# Reading a nanobody interface on an AraC family regulator

The surface covered by this binder is a largely aromatic patch on an AraC family transcriptional regulator from Sphingobacteriaceae. A short helix displays tyrosine and phenylalanine rings, with an asparagine near one end and an arginine near the other, and neighbouring loops add further rings. The binder is a nanobody, which meets the patch with its three variable loops (CDR1, CDR2 and CDR3) and part of its framework.

Target sequence: MVNKVINDFHSNLEGYFANEAARSGFPSVAYFAEKAFLSTNYFGDLVKHLTGKSATDYIQNYAITLAQQKLLNSTLTIGEISRSLGFEYPNYFAFFFRRKTGLSPTDYRKQSE

Starting nanobody: QVQLQESGGGLVQAGGSLRLSCAASGSDFSNSIMGWYRQAPGKQRELVAAITDEGNIDYANSVKGRFTISRDNAANTVYLQMNSLKPEDTAVYYCNVKLDLDIPGGPVYWGQGTQVTVSS

A model of the two together, with the target as the first chain:
């Protein structure tokens, strides 16, 4: 039933942020549904059923975790991190990050020093 | 069908001031980012200032202390007060709206641009 859809979703998500996001933009739920050969709505319902979280939340939580890792474990600029995650403009990333974590990317990096 | 109507550009001498306005219509603009970008000839478009519906603001370093962004959520209008203008501020200024701050890949809309020219 199961875990092939979620395992494939997670693998595709990792691959997208590693190889595609900088070029193609922040990924949509539709992109991963298409990879699974499912409609967007059915894929979303299935992810919600299997994980308890919406596919949107799953993608965004992964992106935030990756951003936090890059802020703490690299010397990449905020602009470079933003671009690597598929944000067209760094300020969109900064507002999104603050909305999700309560801190700006700069302050988040400082906090861990 | 989002529409953005910019106004307030023009010619001004260095040290002078201009106020840009951009009225947005055609959507729900709660949870949006509104802002101003500019593009000088031969240069890439760059952020000038952006503001969320909750009042969080980001300024380019080159305009801090001289420009002030503000927003009227009831009128869906963003303003840019530009003081102490310099010739390097000469550019086409574009209004920008990003809908759905919580959705990074969400829709982005641009105005047609308004020319700001600062003479020495």
């Amino acid at each position: 039933m199961v875990n092939k859809v979620i395992n494939d979703f997670h693998s595709n998500l990792e691959g997208y942020f590693a190889n595609e996001a900088a070029r193609s933009g922040f990924p949509s739920v539709a992109y991963f549904a298409e990879k699974a050969f499912l409609s967007t709505n059915y894929f979303g319902d299935l992810v919600k059923h299997l994980t308890g979280k919406s596919a949107t939340d799953y993608i965004q939580n992964y992106a935030i975790t990756l951003a936090q890792q890059k802020l703490l474990n690299s010397t990449l600029t905020i602009g470079e991190i933003s671009r690597s995650l598929g944000f067209e403009y760094p300020n969109y990333f900064a507002f999104f990050f603050r909305r999700k974590t309560g801190l700006s990317p700069t302050d988040y990096r400082k906090q861990s020093e | 069908q989002v529409q953005l109507q910019e106004s307030g550009g023009g010619l001004v001498q260095a040290g002078g001031s201009l106020r840009l306005s951009c009225a947005a219509s055609g959507s729900d603009f709660s949870n949006s980012i509104m802002g101003w970008y500019r593009q000088a000839p031969g240069k890439q478009r760059e952020l000038v200032a952006a503001i969320t519906d909750e009042g969080n603001i980001d300024y380019a370093n080159s305009v801090k202390g001289r420009f002030t962004i503000s927003r009227d959520n009831a009128a869906n209008t963003v303003y840019l007060q530009m003081n102490s203008l310099k010739p390097e501020d000469t550019a086409v200024y574009y209004c920008n709206v990003k809908l759905d701050l919580d959705i990074p890949g969400g829709p982005v809309y641009w105005g047609q641009g308004t020319q700001v020219t600062v003479s020495s």

All structures and binding effects here are computational predictions, with no experimental measurement behind them. Residues are numbered sequentially along each chain, without an antibody numbering scheme. Each step alters the template, meaning the best design so far, and is compared with it. Changes are always made in the binder.

## Step 1: Glu54→Met

Glu54, in CDR2, forms a salt bridge with the target's Arg99. The Glu54→Met variant is predicted to be a much weaker binder than the template.

Methionine finds no stable partner on the target. Elsewhere, the binder's Asn31 loses its hydrogen bond to Arg99, and its Ile33 and Asn56 come away from the target's Tyr92 and Phe95, respectively. A neutral side chain cannot replace the charge pair, which probably helps hold the neighbouring contacts in place.

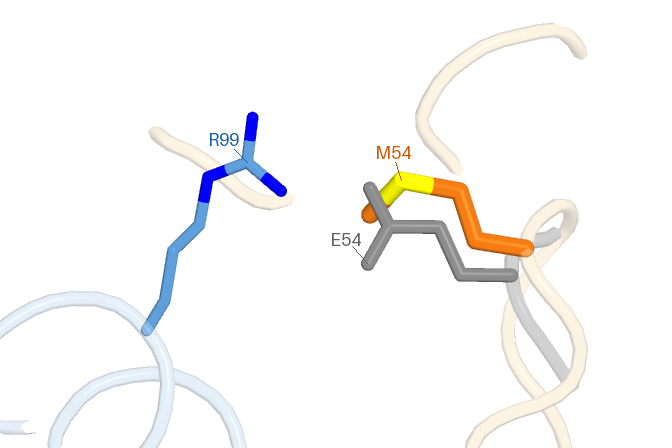
Glu54→Met near the target's Arg99, with the old side chain in gray, the new one in orange and target residues in blue, as in every close-up. In every panel, a dashed line is a polar contact in that particular model; the text counts only contacts that most of the models share.

## Step 2: Ile103→Tyr

Ile103, in CDR3, only grazes the target's Gln60. In the presence of Ile103→Tyr, modelled binding appears diminished.

The tyrosine brushes the target's Pro27, Ser28 and Gln60 without settling against any of them. The larger ring seems to gain little buried surface, though these faint contacts do not explain the decline.

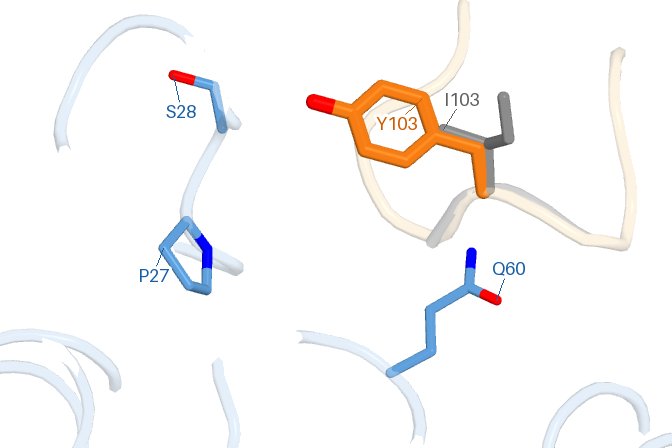
Ile103→Tyr with the target's Pro27, Ser28 and Gln60.

## Step 3: Asn96→Gly

Asn96, at the base of CDR3, hydrogen-bonds to the target's Tyr92. Checked in silico, Asn96→Gly looks like a major downgrade.

The variant has no reliably predicted placement on the target, so its contacts cannot be read. Glycine removes the hydrogen-bonding side chain and makes the backbone more flexible, and either effect could unsettle the loop.

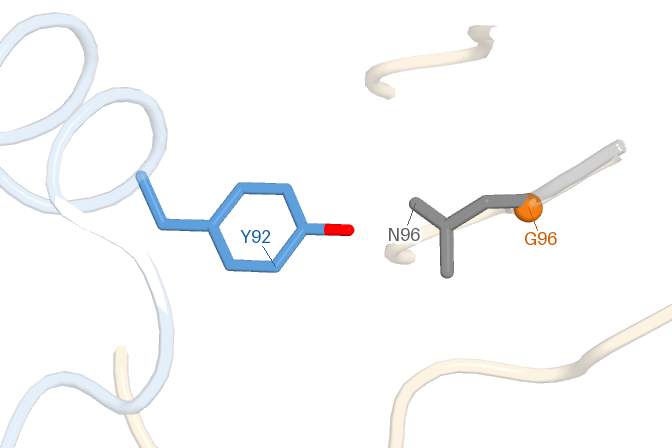
Asn96→Gly with the target's Tyr92.

## Step 4: Asp102→Tyr

Asp102, in CDR3, makes a salt bridge with the target's Arg99 and a backbone hydrogen bond to its Gln60. The predicted effect of Asp102→Tyr is strongly unfavorable for binding.

No trustworthy arrangement of the complex emerges. A tyrosine could in principle keep the backbone bond, but it lacks the negative charge and needs far more room. Together with step 1, this suggests that Arg99 is well served by acidic partners.

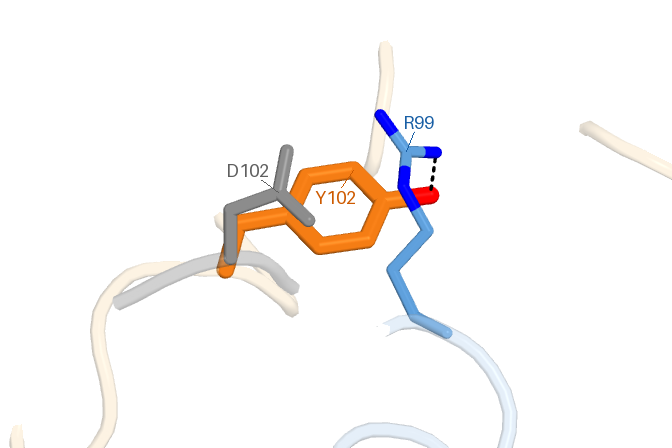
Asp102→Tyr with the target's Arg99.

## Step 5: Asp58→Tyr

Asp58, in CDR2, rests against the target's Phe95. For binding to the target, Asp58→Tyr is computed to be highly detrimental.

The binder's position becomes uncertain. Putting a ring beside a phenylalanine sounds attractive, but stacking requires space and a suitable angle. The tyrosine may be too bulky, or the carboxylate may matter near the target's polar Asn91.

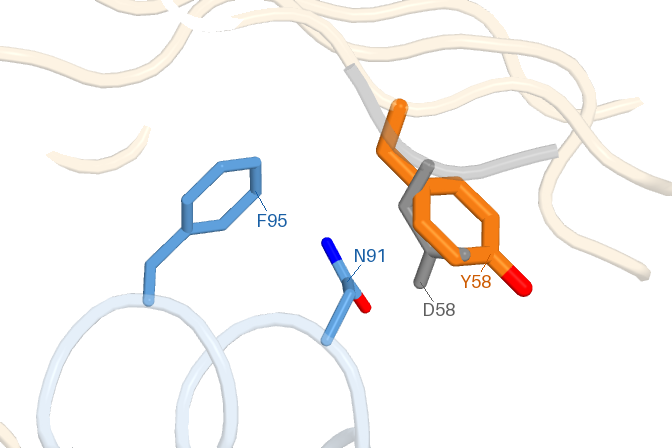
Asp58→Tyr with the target's Asn91 and Phe95.

## Step 6: Thr52→Tyr

Thr52, also in CDR2, lies against the target's Phe95. Once Thr52→Tyr is introduced, the predicted interaction weakens.

The nanobody shifts, and Tyr52 contacts the target's Asn91 and Tyr92, hydrogen-bonding to the Tyr92 backbone. Other contacts appear, including a hydrogen bond from the binder's Asn96 to the target's Tyr89. However, the binder's Asn31 and Tyr37 lose their hydrogen bonds to Arg99 and Asn91, and its Ile33 leaves Phe95. The large ring apparently fits only through a rearrangement that costs more than it returns.

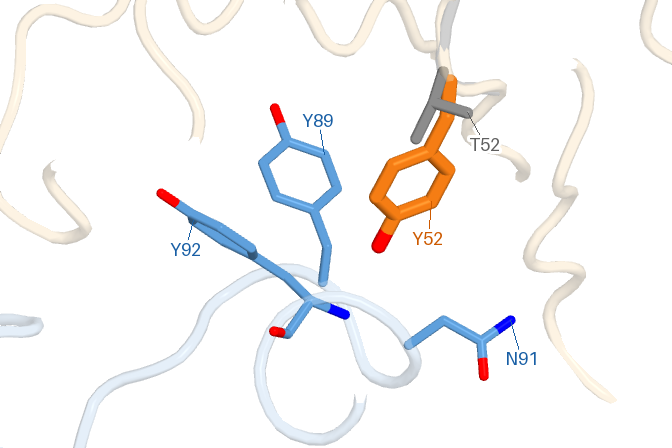
Thr52→Tyr with the target's Tyr89, Asn91 and Tyr92, the old binder superimposed on the new pose.

## Step 7: Ile33→Asn

Ile33, in CDR1, sits against the rings of the target's Tyr92 and Phe95. The Ile33→Asn variant is expected to bind far more weakly than the template.

It cannot be placed on the target with confidence. Asparagine is not much smaller than isoleucine, so polarity is the likelier problem: an amide pressed against aromatic rings gives up water without finding good replacement hydrogen bonds.

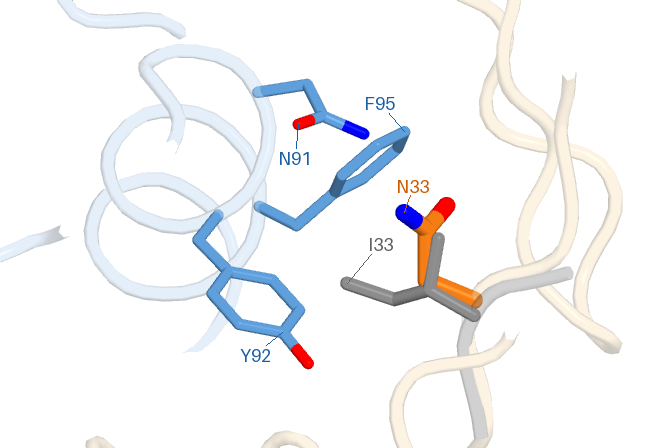
Ile33→Asn with the target's Asn91, Tyr92 and Phe95.

## Step 8: Leu101→Lys + Gly105→Ser

Both positions are in CDR3. Leu101 leans on the target's Phe95 and Arg99, while Gly105 has only slight contact with its Phe26. With Leu101→Lys + Gly105→Ser present, predicted binding is enhanced, and this variant becomes the template.

Lys101 only skims Arg99, whereas Ser105 nestles against the target's Phe26 and Ser28. The hydrogen bond from the binder's Asn31 to Arg99 disappears, so it seems dispensable here. Serine may add contact and stiffen the loop, and lysine may tolerate solvent better than leucine. Because the changes arrive together, neither can be given the credit.

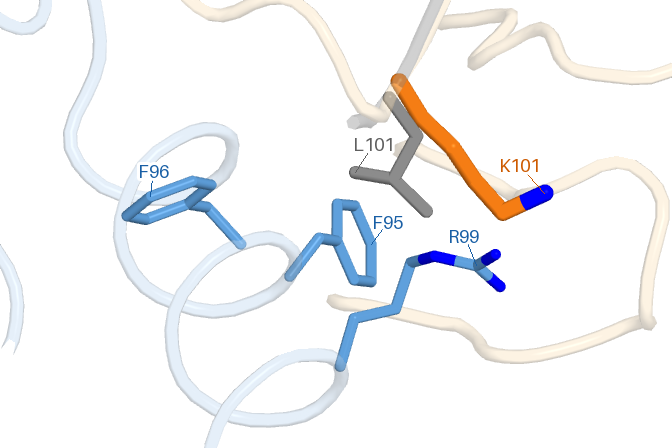
Leu101→Lys with the target's Phe95, Phe96 and Arg99.

## Step 9: Asp58→Met + Pro104→Lys

In the new template, Asp58 touches the target's Asn91 and Phe95. Pro104, in CDR3, is tucked among the target's Phe26, Phe87 and Phe96. Evaluated in silico, Asp58→Met + Pro104→Lys looks like a severe downgrade.

The prediction gives no dependable binding geometry. Methionine removes a carboxylate beside Asn91, while lysine brings a charged, flexible chain into an aromatic cluster. Either could be responsible.

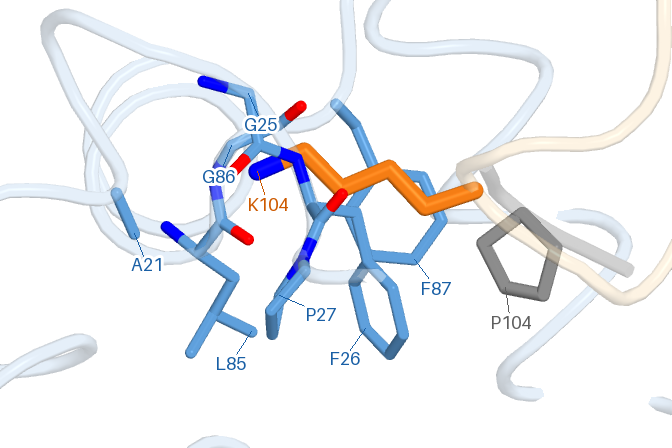
Pro104→Lys, with the variant superimposed on the earlier design's pose, among the target's Ala21, Gly25, Phe26, Pro27, Leu85, Gly86 and Phe87.

## Step 10: Lys98→Ala

Lys98, in CDR3, lies against the target's Tyr92. The computed effect of Lys98→Ala on binding is unfavorable.

Alanine still touches Tyr92, but other contacts reorganize. The binder's Asp100 gains a salt bridge with Arg99, and its Ile103 reaches Phe95. Meanwhile its Ala50 and Asp58 leave Phe95, and its Asp102 loses the backbone bond to Gln60. Lysine's length or charge may help position the loop, and a new salt bridge elsewhere does not appear to compensate.

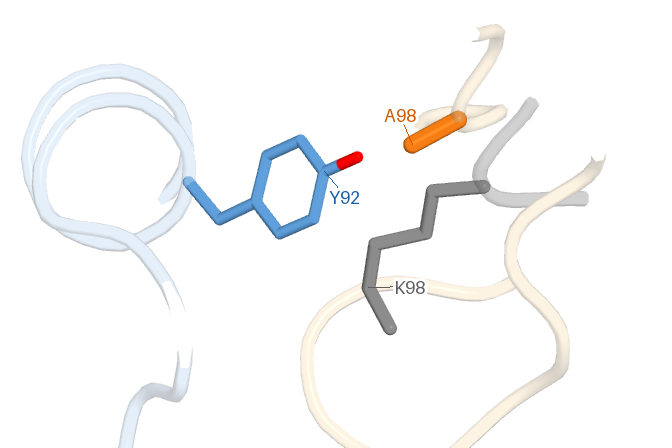
Lys98→Ala with the target's Tyr92.

## Step 11: Asp58→Tyr + Pro104→Leu

Asp58 again starts beside the target's Asn91 and Phe95, and Pro104 among its Phe26, Phe87 and Phe96. For binding, Asp58→Tyr + Pro104→Leu is predicted to be very detrimental.

The complex has no well-defined arrangement. Tyr58 alone was damaging in step 5, on the earlier template, and could account for this result. We therefore learn little about leucine at 104, except that it does not rescue the variant.

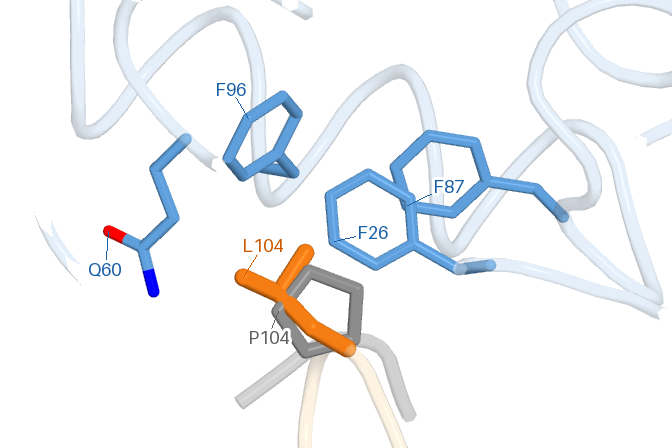
Pro104→Leu with the target's Phe26, Gln60, Phe87 and Phe96.

## Step 12: Ile33→Asn + Asn56→Lys

Ile33 contacts the target's Tyr92 and Phe95, and Asn56, in CDR2, also contacts Phe95. Once Ile33→Asn + Asn56→Lys is introduced, the modelled interaction weakens sharply.

As in step 7, the nanobody finds no convincing position. The polar residue at 33 is probably enough to explain this, which leaves the effect of Lys56 unknown.

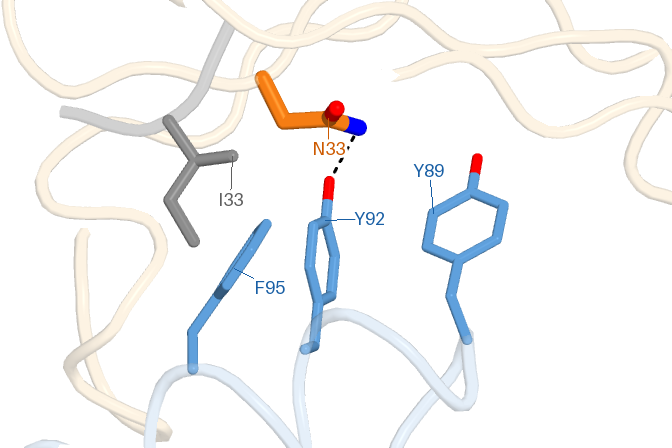
Ile33→Asn with the target's Tyr89, Tyr92 and Phe95.

## Step 13: Lys98→Arg

Lys98 rests on the target's Tyr92, and this change preserves its positive charge. The Lys98→Arg variant is predicted to be a far weaker binder than the template.

Arginine also rests on Tyr92, so the contacts do not account for the drop. Its broad, flat guanidinium group may fit less well than lysine's compact amine. Since alanine also fares worse, the position seems to depend on lysine's particular shape, with charge alone being insufficient.

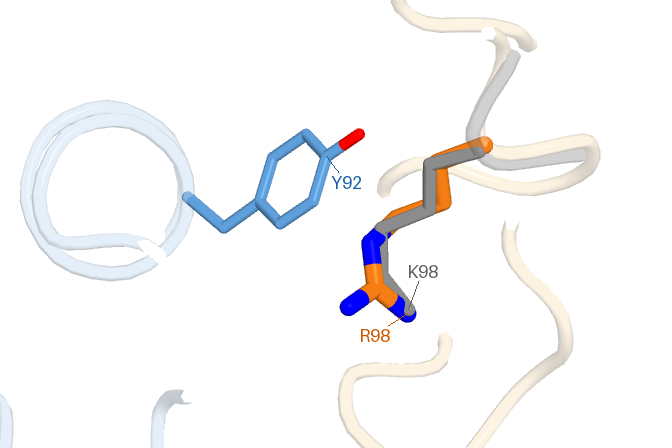
Lys98→Arg with the target's Tyr92.

## Step 14: Thr52→Ile

Thr52 in CDR2 contacts the target's Phe95. In the presence of Thr52→Ile, computed binding appears enhanced, and the change is carried into the template.

Ile52 keeps the Phe95 contact while the nanobody shifts. The binder's Leu47, Ala50 and Asp58 now meet the target's Tyr89. In exchange, its Ile33 leaves Phe95, and its Tyr37 loses both the Tyr89 contact and the hydrogen bond to Asn91. Isoleucine retains threonine's branched shape but is entirely nonpolar, which plausibly suits this aromatic surface without the bulk of the tyrosine in step 6.

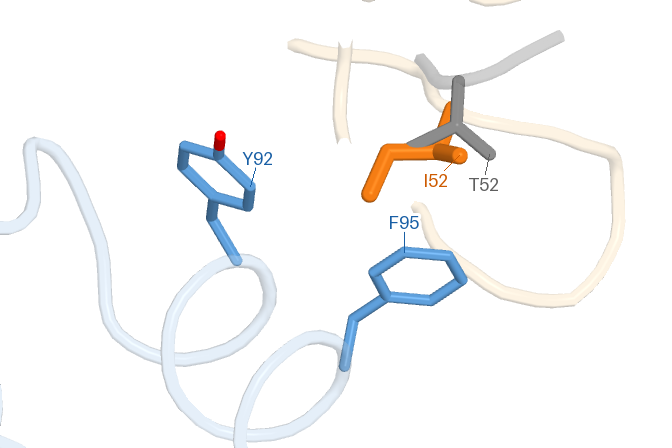
Thr52→Ile with the target's Tyr92 and Phe95, the old binder superimposed on the new pose.

## Step 15: Asp58→Glu

After the shift, Asp58 touches the target's Tyr89 and Asn91 and hydrogen-bonds to both the backbone and the side chain of Asn91. Checked in silico, Asp58→Glu looks like an upgrade, and the variant becomes the template.

Glutamate makes the same contacts, so the gain is not explained by a new partner. Its extra methylene may let the carboxylate reach Asn91 with less strain. Unlike the tyrosine and methionine tried here on earlier templates, it preserves the acidic group.

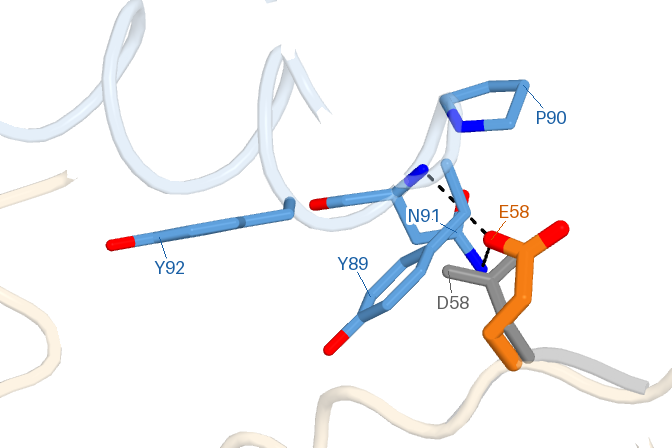
Asp58→Glu with the target's Tyr89, Pro90, Asn91 and Tyr92.

## Step 16: Pro104→Met

Pro104 is now surrounded by the target's Phe26, Phe87, Tyr92 and Phe96. The predicted effect of Pro104→Met is heavily unfavorable for binding.

No reliable pose is found. This time position 104 changes alone, so the loss can be assigned to it. Methionine is hydrophobic, which suggests that hydrophobicity is not enough: proline's compact ring probably both fits the cluster and fixes the turn of CDR3.

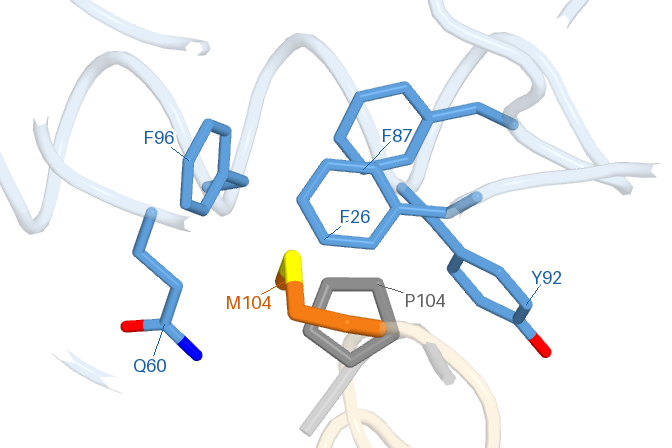
Pro104→Met with the target's Phe26, Gln60, Phe87, Tyr92 and Phe96.

## Step 17: Asn56→His

Asn56 now makes only marginal contact with the target's Phe95. For binding to the target, Asn56→His is predicted to be about neutral, and the template keeps its asparagine.

Histidine settles against the target's Ala94 and Phe95, and the binder's Asp53 also reaches Phe95. These added contacts bring no clear benefit, perhaps because they lie at the exposed rim of the interface.

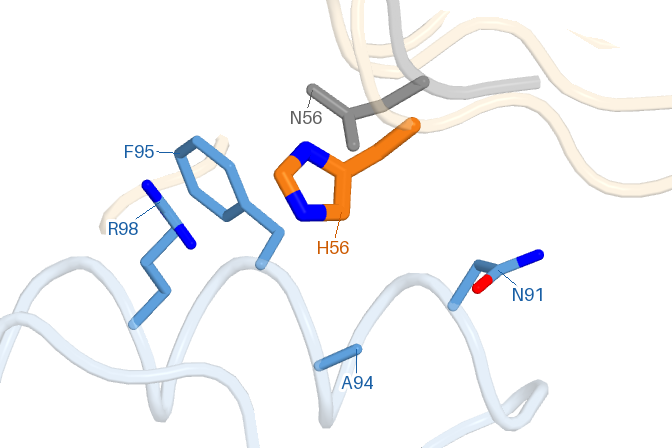
Asn56→His with the target's Asn91, Ala94, Phe95 and Arg98.

## The resulting design

The best design is the template from step 15, carrying Thr52→Ile + Asp58→Glu + Leu101→Lys + Gly105→Ser. It is predicted to bind far better than the starting nanobody, and its interface is modelled with confidence.

Final nanobody: QVQLQESGGGLVQAGGSLRLSCAASGSDFSNSIMGWYRQAPGKQRELVAAIIDEGNIEYANSVKGRFTISRDNAANTVYLQMNSLKPEDTAVYYCNVKLDKDIPSGPVYWGQGTQVTVSS

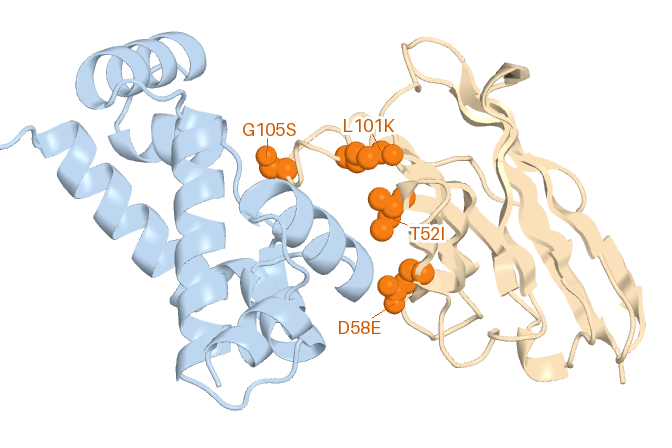
The whole final complex, with the target in pale blue, the binder in pale orange and the side chains that differ from the start as orange spheres.

## What this target wants from a binder

The predictions favor moderately sized nonpolar side chains against the target's aromatic rings. In the final model, the binder's Ile33 meets Tyr92, its Ile52 spans Tyr89, Asn91, Tyr92 and Phe95, and its Leu47 and Ala50 cover Tyr89. Proline is favored at binder position 104, within the cluster formed by Phe26, Phe87, Tyr92 and Phe96.

Around this core, the predictions favor well-placed polar groups. The binder's Glu58 hydrogen-bonds to Asn91, and its Asp102 pairs with Arg99 while bonding to Gln60 through the backbone. Its Lys98 lies on Tyr92 and forms a salt bridge with the target's Glu88. Lys101 and Ser105, supported only as a pair, extend the CDR3 contact: the former to Phe95 and the Tyr92 backbone, the latter to Phe26 and Ser28. The binder's Glu54 and Asn96 are also worth keeping, although they were tested only in the starting design and are not among the final model's main contacts.

The predictions argue against tyrosine at binder positions 52, 58, 102 and 103, asparagine at 33, removing the acids that face Asn91 and Arg99, and replacing Lys98 or Pro104. Extra contacts alone are a poor guide on this surface, where the favored side chains appear to be those that match the local shape and chemistry.